The target, a peptidoglycan-binding protein from Rhodospirillales: MNRSLFAAFLAATAFAAPAYAACPTDSMTPDMYFAYVEGIQKTLTEQGFRPGVIDGKIGPNTRSAIRAYQKAAKLPVDGCPTQELLDHINFSQPKVYGPGKR

The starting minibinder: MLEEFREQLKNLGTDPEAIKSLFRSLNAYARELKRELDRLEASGEASAAEIEEVKRKMRELREIMLKFFEKIRSQ

This is the structural model for those sequences.
Amino acid sequence: MNRSLFAAFLAATAFAAPAYAACPTDSMTPDMYFAYVEGIQKTLTEQGFRPGVIDGKIGPNTRSAIRAYQKAAKLPVDGCPTQELLDHINFSQPKVYGPGKR
Amino acid sequence: MLEEFREQLKNLGTDPEAIKSLFRSLNAYARELKRELDRLEASGEASAAEIEEVKRKMRELREIMLKFFEKIRSQ
Repeated sequence: MNRSLFAAFLAATAFAAPAYAACPTDSMTPDMYFAYVEGIQKTLTEQGFRPGVIDGKIGPNTRSAIRAYQKAAKLPVDGCPTQELLDHINFSQPKVYGPGKR
Repeated sequence: MLEEFREQLKNLGTDPEAIKSLFRSLNAYARELKRELDRLEASGEASAAEIEEVKRKMRELREIMLKFFEKIRSQ
């Protein structure tokens, strides 16, 4: 029985990634970032994903809903509210729905 | 609606509220067009021309949204 059991403590270093998942938002002003996240939240809600409150803020529920969309759409699953994500949600075919959408 | 968006984008300055307002309107129209496309495709009665017209509007709107993002990024 070796040191592999304590490897779970390395997973506790999730704090080692405090920088908001290093999402590529370098082309956005703060106001645009807010509007982008808000738009993603509204569209995800309409398509049956559950991003939480539509407040333009990237929280755990919004990241989880983004990942759910990305998985269903067969995109890289990074949880980031990017221009590419919103473009895909709005315009790609076929449409992707979450579990709450009928 | 597309012509109105083009005019708003042309006149868009650096006012944060105007930027947010235009983006919200663009995104709302995108959702509307997507709903309309859904209705037409689900009905089984829509012509290919009707479906293509909605898709054309979606392509034009996408171009406007790309120009919107390019314009505010350059500020």

All structures and binding effects described here were computed, not measured.

## Variant 1

The binder received K20→Y, R24→K, N27→Y and L61→A. K20 had rested on target A35, R24 had paired with target E38, N27 had hydrogen-bonded to target N90 and the G39 backbone, and L61 had contacted target F91.

The predicted loss was large, with no reliable binding pose. Tyrosine may have been too bulky for the polar site of N27, although no mutation was tested alone.

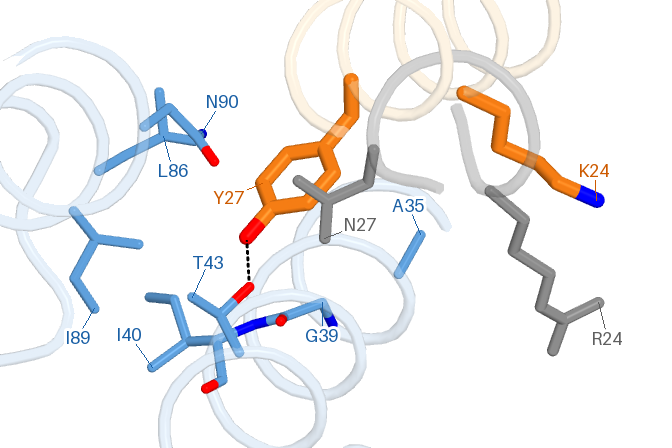
N27→Y and R24→K near target A35, G39 and N90, with old side chains gray, new ones orange and target residues blue. Throughout, dashed lines are the polar contacts of just the one model drawn; some don't hold up in repeat predictions, and the text doesn't count them.

## Variant 2

The starting design, still the template, received L37→M, M65→F and F68→Y. The old residues had grazed target Q93 and packed against target F91 and M32, respectively.

Predicted affinity was essentially unchanged, so the template stayed. M37 made no lasting contact, while F65 and Y68 kept the same partners, suggesting that both sites tolerated these aromatic rings.

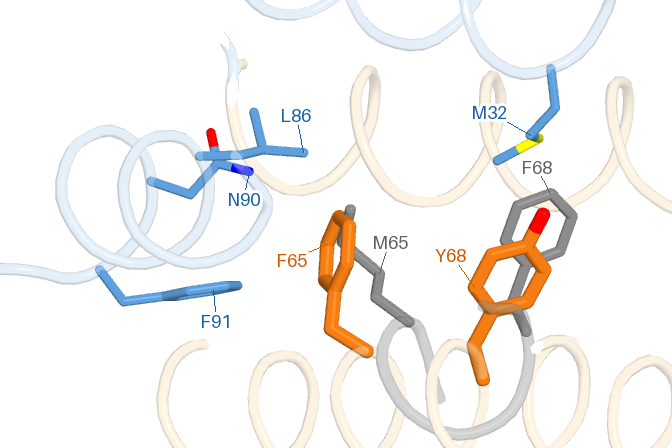
M65→F and F68→Y beside target F91 and M32.

## Variant 3

P16→E, L61→D, F69→I and R73→F replaced residues that had touched, in order, target D31, F91, Y36 with Q83, and S27.

This variant ranked far lower and could not be placed with confidence. Putting charged aspartate against the nonpolar ring of target F91 was one plausible cause.

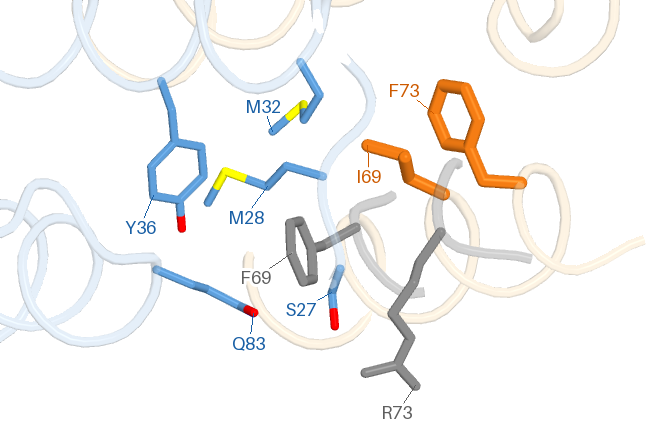
F69→I and R73→F laid onto the template's pose, near target S27, Y36 and Q83.

## Variant 4

The mutations were N27→T, R35→A and R73→G. N27 had hydrogen-bonded to target G39 and N90, R35 had formed a salt bridge with target E46, and R73 had touched target S27.

The predicted effect was negative. T27 only brushed target N90, probably being too short to reproduce asparagine's bonds, and A35 and G73 made no consistent contacts.

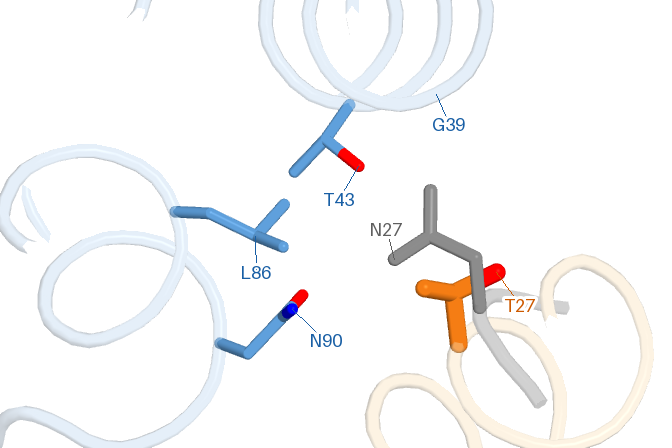
N27→T among target G39, T43 and N90.

## Variant 5

This variant combined R31→K, R62→L, I72→P and R73→H. R31 and R62 had formed salt bridges with target E46 and D87, while I72 and R73 had touched target M32 and S27.

Predicted affinity decreased sharply. The binder adopted a different pose, with K31 pairing with target E84 and L62 against target D31, M32 and A35. Proline, which interrupts helical hydrogen bonding, may have disturbed the end of the binder's third helix.

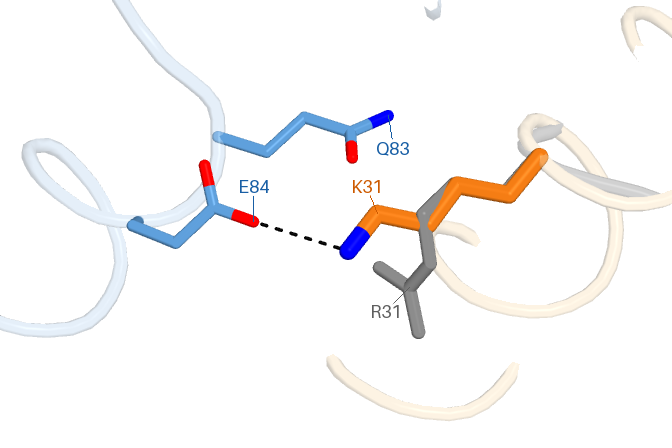
R31→K near target Q83 and E84, with the template laid onto the variant's pose.

## Variant 6

Next came R24→K, L66→Y and F68→R. R24 had paired with target E38, L66 had grazed target Q83, and F68 had lain against target M32.

The predicted effect was roughly neutral, and the template was retained. K24 kept the salt bridge and Y66 packed against target Q83 and D87, but R68 left target M32, and binder F69 lost its packing. Gains and losses may have cancelled.

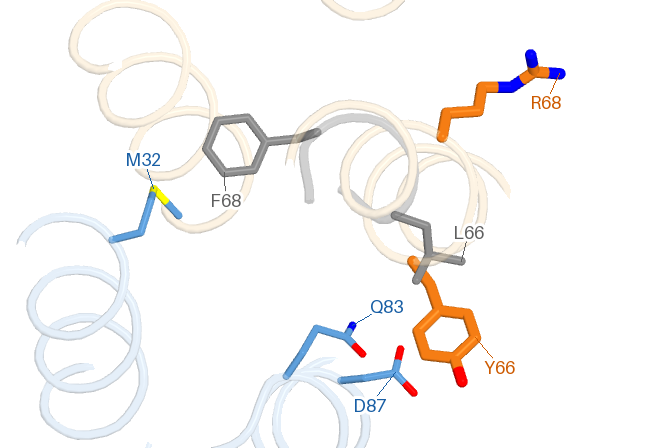
L66→Y and F68→R with target M32, Q83 and D87.

## Variant 7

The template received P16→Y, K34→M, R62→Y and F69→Q. K34 had hydrogen-bonded to target Q47 and the I89 backbone. P16 had touched target D31, R62 target D87 and F91, and F69 target Y36 and Q83.

A large predicted loss followed, and the pose became uncertain. Methionine cannot donate lysine's side-chain hydrogen bonds, and glutamine poorly replaces a hydrophobic ring, so either could have contributed.

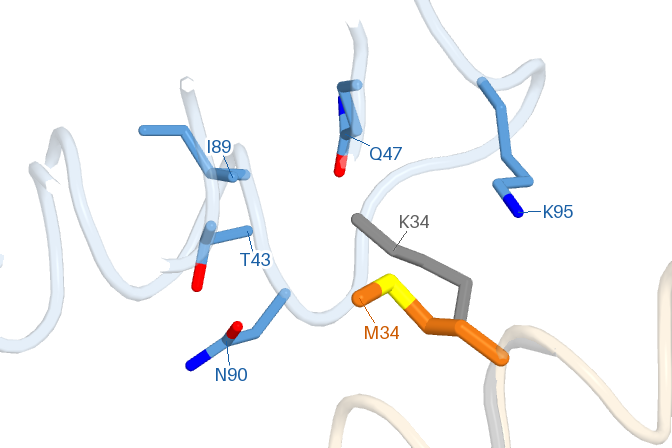
K34→M laid onto the template's pose, near target Q47, I89 and K95.

## Variant 8

R31→D, K34→V and F69→L altered residues that had engaged target E46, Q47 and Y36, respectively, among other neighbors.

The set was predicted to destabilize the complex severely, and no dependable pose emerged. Aspartate at binder position 31 may have turned attraction to target E46 into repulsion.

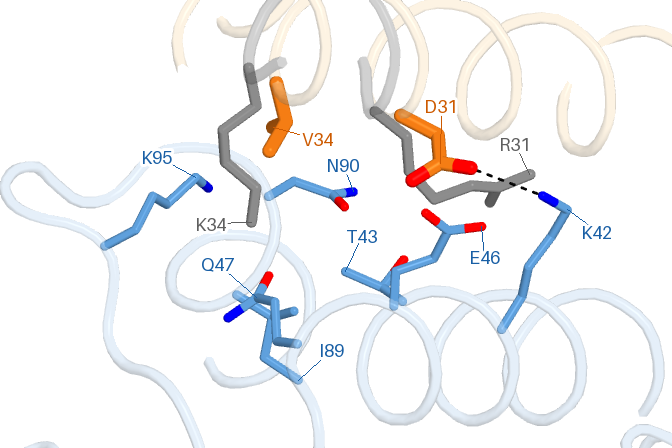
K34→V and R31→D near target K42, E46 and Q47.

## Variant 9

The mutations were K20→R, R24→D, R62→W and F69→Y. K20 had touched target A35, the arginines had paired with target E38 and D87, and F69 had met target Y36 and Q83.

The variant ranked much lower, without a trustworthy pose. Removing positive partners from those acidic target residues was a possible cause.

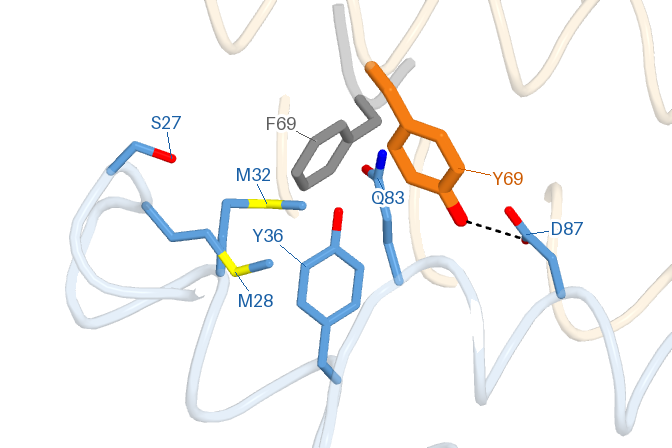
F69→Y beside target M32, Y36 and Q83.

## Variant 10

This variant carried F23→Y, R31→K and F69→W. F23 had sat among target M32, A35, Y36 and L86, R31 along target K42, T43 and E46, and F69 against target Y36 and Q83.

The predicted effect was strongly negative. Y23 kept its neighbors and W69 added target M28 and M32, but K31 retained only its salt bridge, and binder K34 and D38 lost polar contacts. Larger rings may have shifted the binder enough to disturb distant bonds.

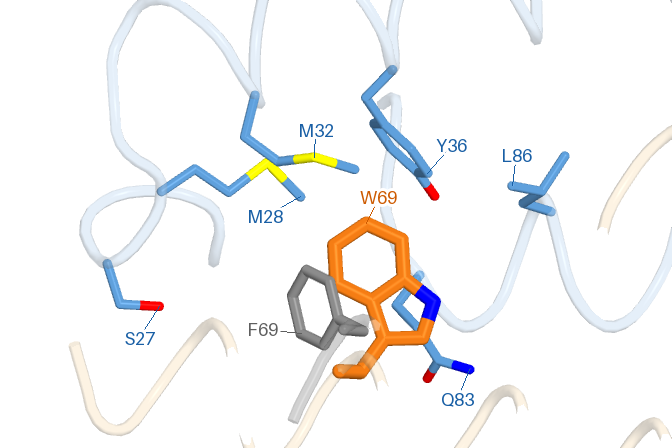
F69→W among target M28, M32, Y36 and Q83.

## Variant 11

P16→R, N27→H and R62→M came together. P16 had touched target D31, N27 had bonded to target G39 and N90, and R62 had paired with target D87.

Predicted affinity fell steeply, and the binder's placement was unresolved. Histidine may have fitted asparagine's site poorly, and methionine could not supply a salt bridge.

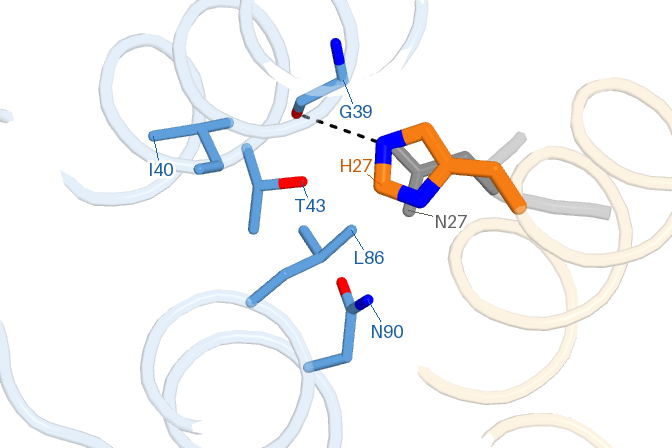
N27→H near target G39, T43 and N90.

## Variant 12

The template received K34→Y, L37→V and M58→F. K34 had engaged target Q47, I89 and K95, L37 had skimmed target Q93, and M58 had contacted target F91.

The result was a large predicted loss. Y34 packed against target N90 and K95, with a backbone hydrogen bond to the latter. V37 also met target K95, and F58 stayed on target F91. These contacts did not explain so large a drop.

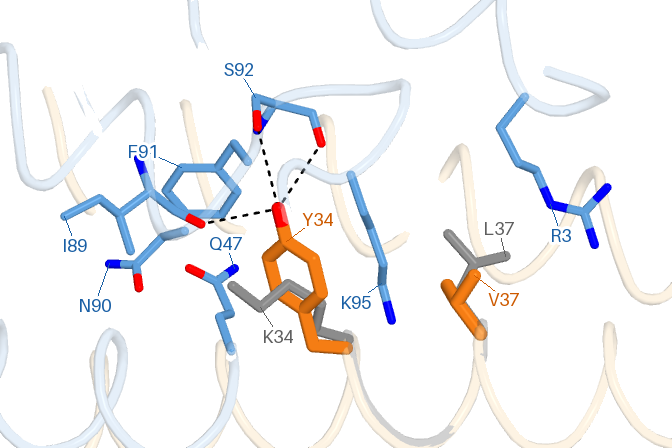
K34→Y and L37→V near target Q47, N90 and K95, with the template laid onto the variant's pose.

## Variant 13

Next were L61→F, L66→K and F68→I. L61 and F68 had packed against target F91 and M32, while L66 had just reached target Q83.

This combination ranked far below the template. F61 remained on target F91, but K66 and I68 found no steady partners. Binder F23 lost target L86 and binder N27 lost its bond to target N90, suggesting that changes in the third helix had unsettled the second.

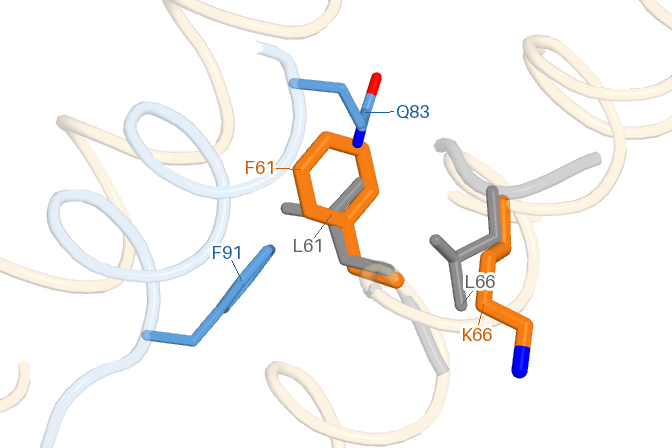
L61→F and L66→K beside target F91 and Q83.

## Variant 14

The mutations were K20→A, D38→E and M58→R. K20 had touched target A35, D38 had bonded to target K95 and Y97, and M58 had contacted target F91.

They were predicted to stabilize the complex, and this variant became the template. A20 met target D31, binder E38 kept the salt bridge to target K95, and binder R73 gained a hydrogen bond to target Q83. R58 still packed against target F91 while hydrogen-bonding to the backbone of target N90 and F91. Arginine's nonpolar stem and polar tip plausibly suited this helix end, though its contribution was not isolated.

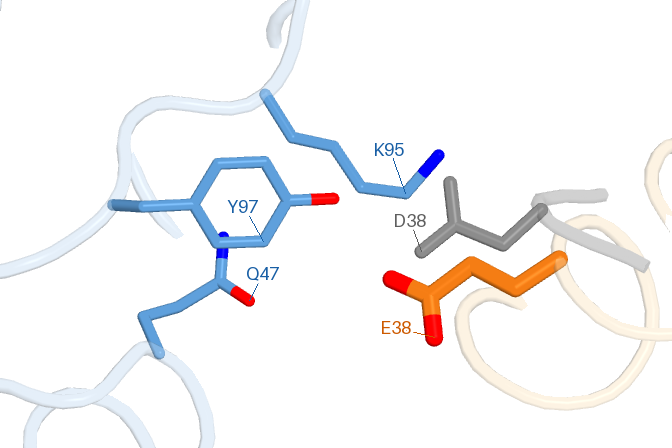
D38→E near target Q47, K95 and Y97.

## Variant 15

The new template received A20→T, R24→Y and F69→L. A20 had touched target D31, R24 had paired with target E38, and F69 had spanned target M32, Y36, Q83 and L86.

Predicted affinity decreased. T20 made only glancing contacts, Y24 replaced the salt bridge with a hydrogen bond, and L69 reached only target Q83. Lost charge pairing and reduced hydrophobic coverage were both likely costs.

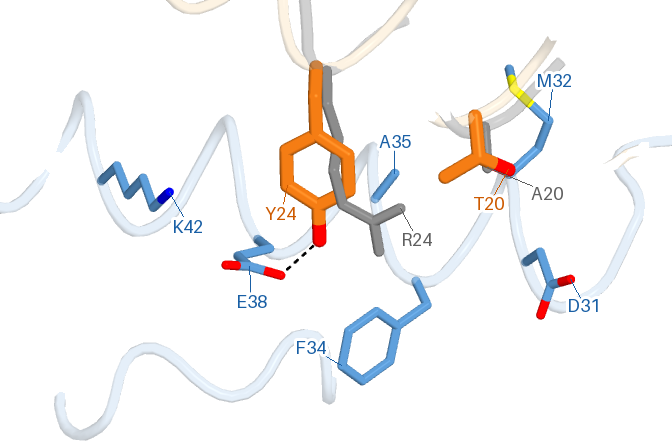
R24→Y and A20→T near target D31, A35 and E38.

## Variant 16

This variant combined R24→A, K34→Q and R73→Y. R24 had engaged target A35 and E38, K34 had lain against target K95, and R73 had bonded to target Q83.

It ranked lower. Q34 added a hydrogen bond to target Y97, but A24 lost contact and Y73 merely brushed target M28 and Q83. The arginines' interactions probably outweighed the new bond.

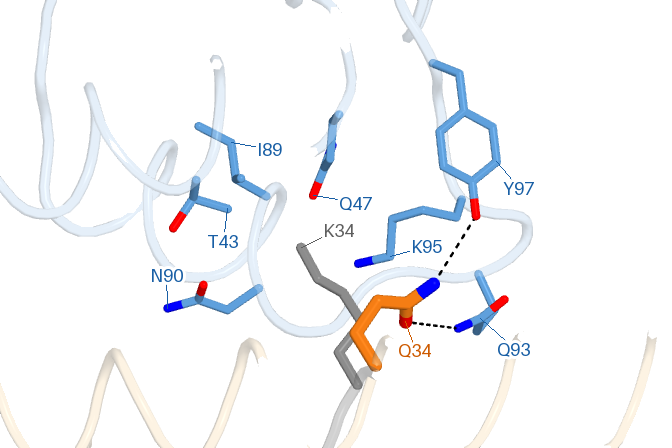
K34→Q beside target Q47, K95 and Y97.

## Variant 17

The binder received A20→H, R35→Y and E38→N. A20 had touched target D31, while the other two had formed salt bridges with target E46 and K95.

The predicted loss was large. H20 met target A35, Y35 had no stable partner, and N38 hydrogen-bonded to target K95. Losing the salt bridges may have mattered, as may the packing lost by binder P16, I19 and R24 around the bulkier histidine.

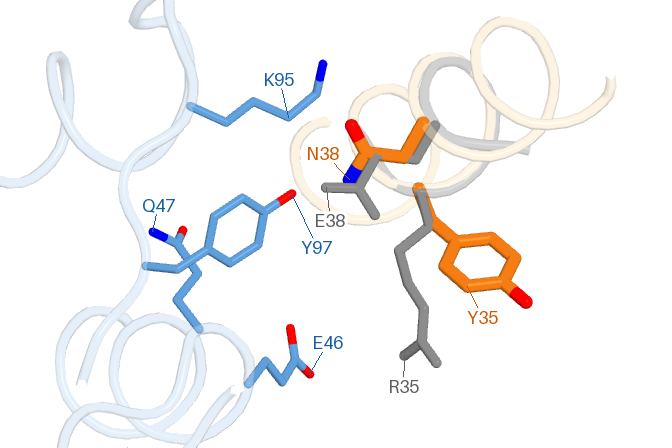
Binder E38→N and R35→Y near target E46 and K95.

## Variant 18

The mutations were E17→I, I19→Q, K34→R and A48→E. E17 had grazed target D31, I19 and K34 had packed against target M32 and K95, and A48 had made no regular contact.

The predicted effect was positive, and all four entered the template. I17 and Q19 touched the target only lightly and E48 remained unengaged, whereas R34 packed against and hydrogen-bonded to target Q47. Arginine's longer reach was a plausible but unproven explanation.

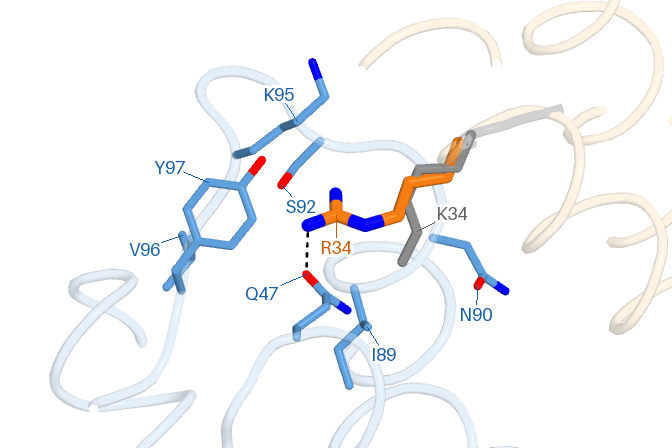
K34→R near target Q47, I89 and K95.

## Variant 19

The binder received E38→Y, E41→L and K55→R. Its E38 had contacted target K95 and Y97, E41 had paired with target K95, and K55 had lacked a steady partner.

This brought a predicted gain, and the mutations were kept. Y38 packed against target P94 and V96, L41 brushed the same pair, and R55 grazed target Q93. Binder R34 also reached target P94, and binder N27 gained hydrogen bonds to target T43 and the G39 backbone. The target loop apparently offered a nonpolar face suited to these less polar side chains.

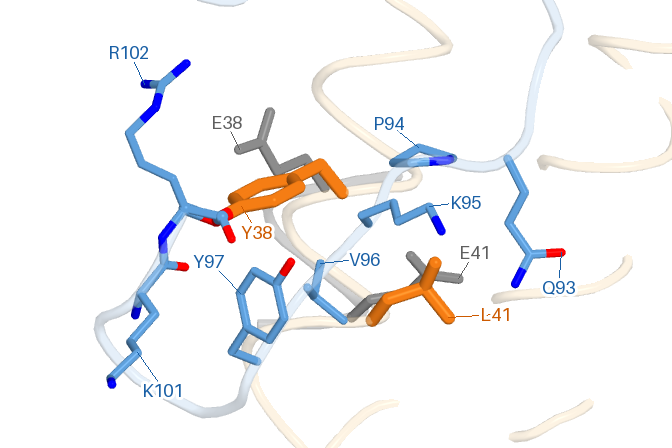
Binder E38→Y and E41→L beside target P94, K95 and V96.

## What the predictions favored

Variant 19 was the best design overall. Combining the mutations of variants 14, 18 and 19, it ranked far higher than the start and had a confidently predicted interface.

Its sequence: MLEEFREQLKNLGTDPIAQASLFRSLNAYARELRRELYRLLASGEASEAEIEEVRRKRRELREIMLKFFEKIRSQ

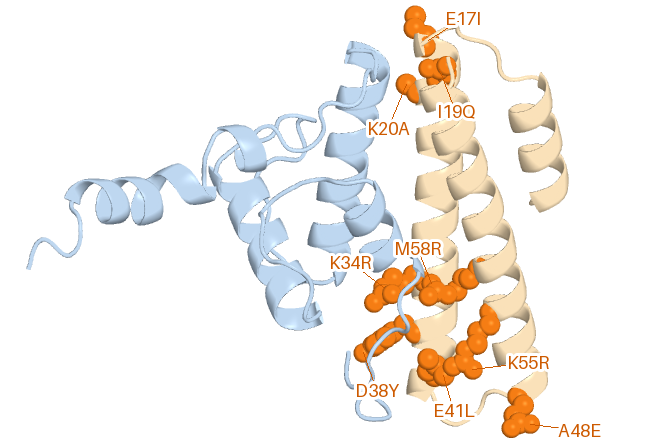
The final complex, with the target pale blue, the binder pale orange and side chains differing from the start as orange spheres.

The predictions favored hydrophobic cover for two target patches: binder F23, F68, F69 and I72 around target M32, Y36 and L86, and binder A30, L61 and M65 around target F91. Between them, binder N27 supplied a compact hydrogen-bonding amide. Binder R24, R31, R35 and R62 met the target's acidic E38, E46 and D87, with lysine apparently tolerated at position 24.

The predicted gains came with arginines at binder positions 34 and 58, near target Q47 and the N90–S92 backbone, a small residue at 20, and tyrosine at 38 against target P94 and V96. Since mutations always came in groups, these individual preferences remained inferences.

Every variant that replaced binder N27, R31, L61, R62 or F69 ranked lower. The predictions thus argued against resizing those side chains, removing positive charges that faced target acids, placing an acid against target F91, or putting proline into the binder's third helix.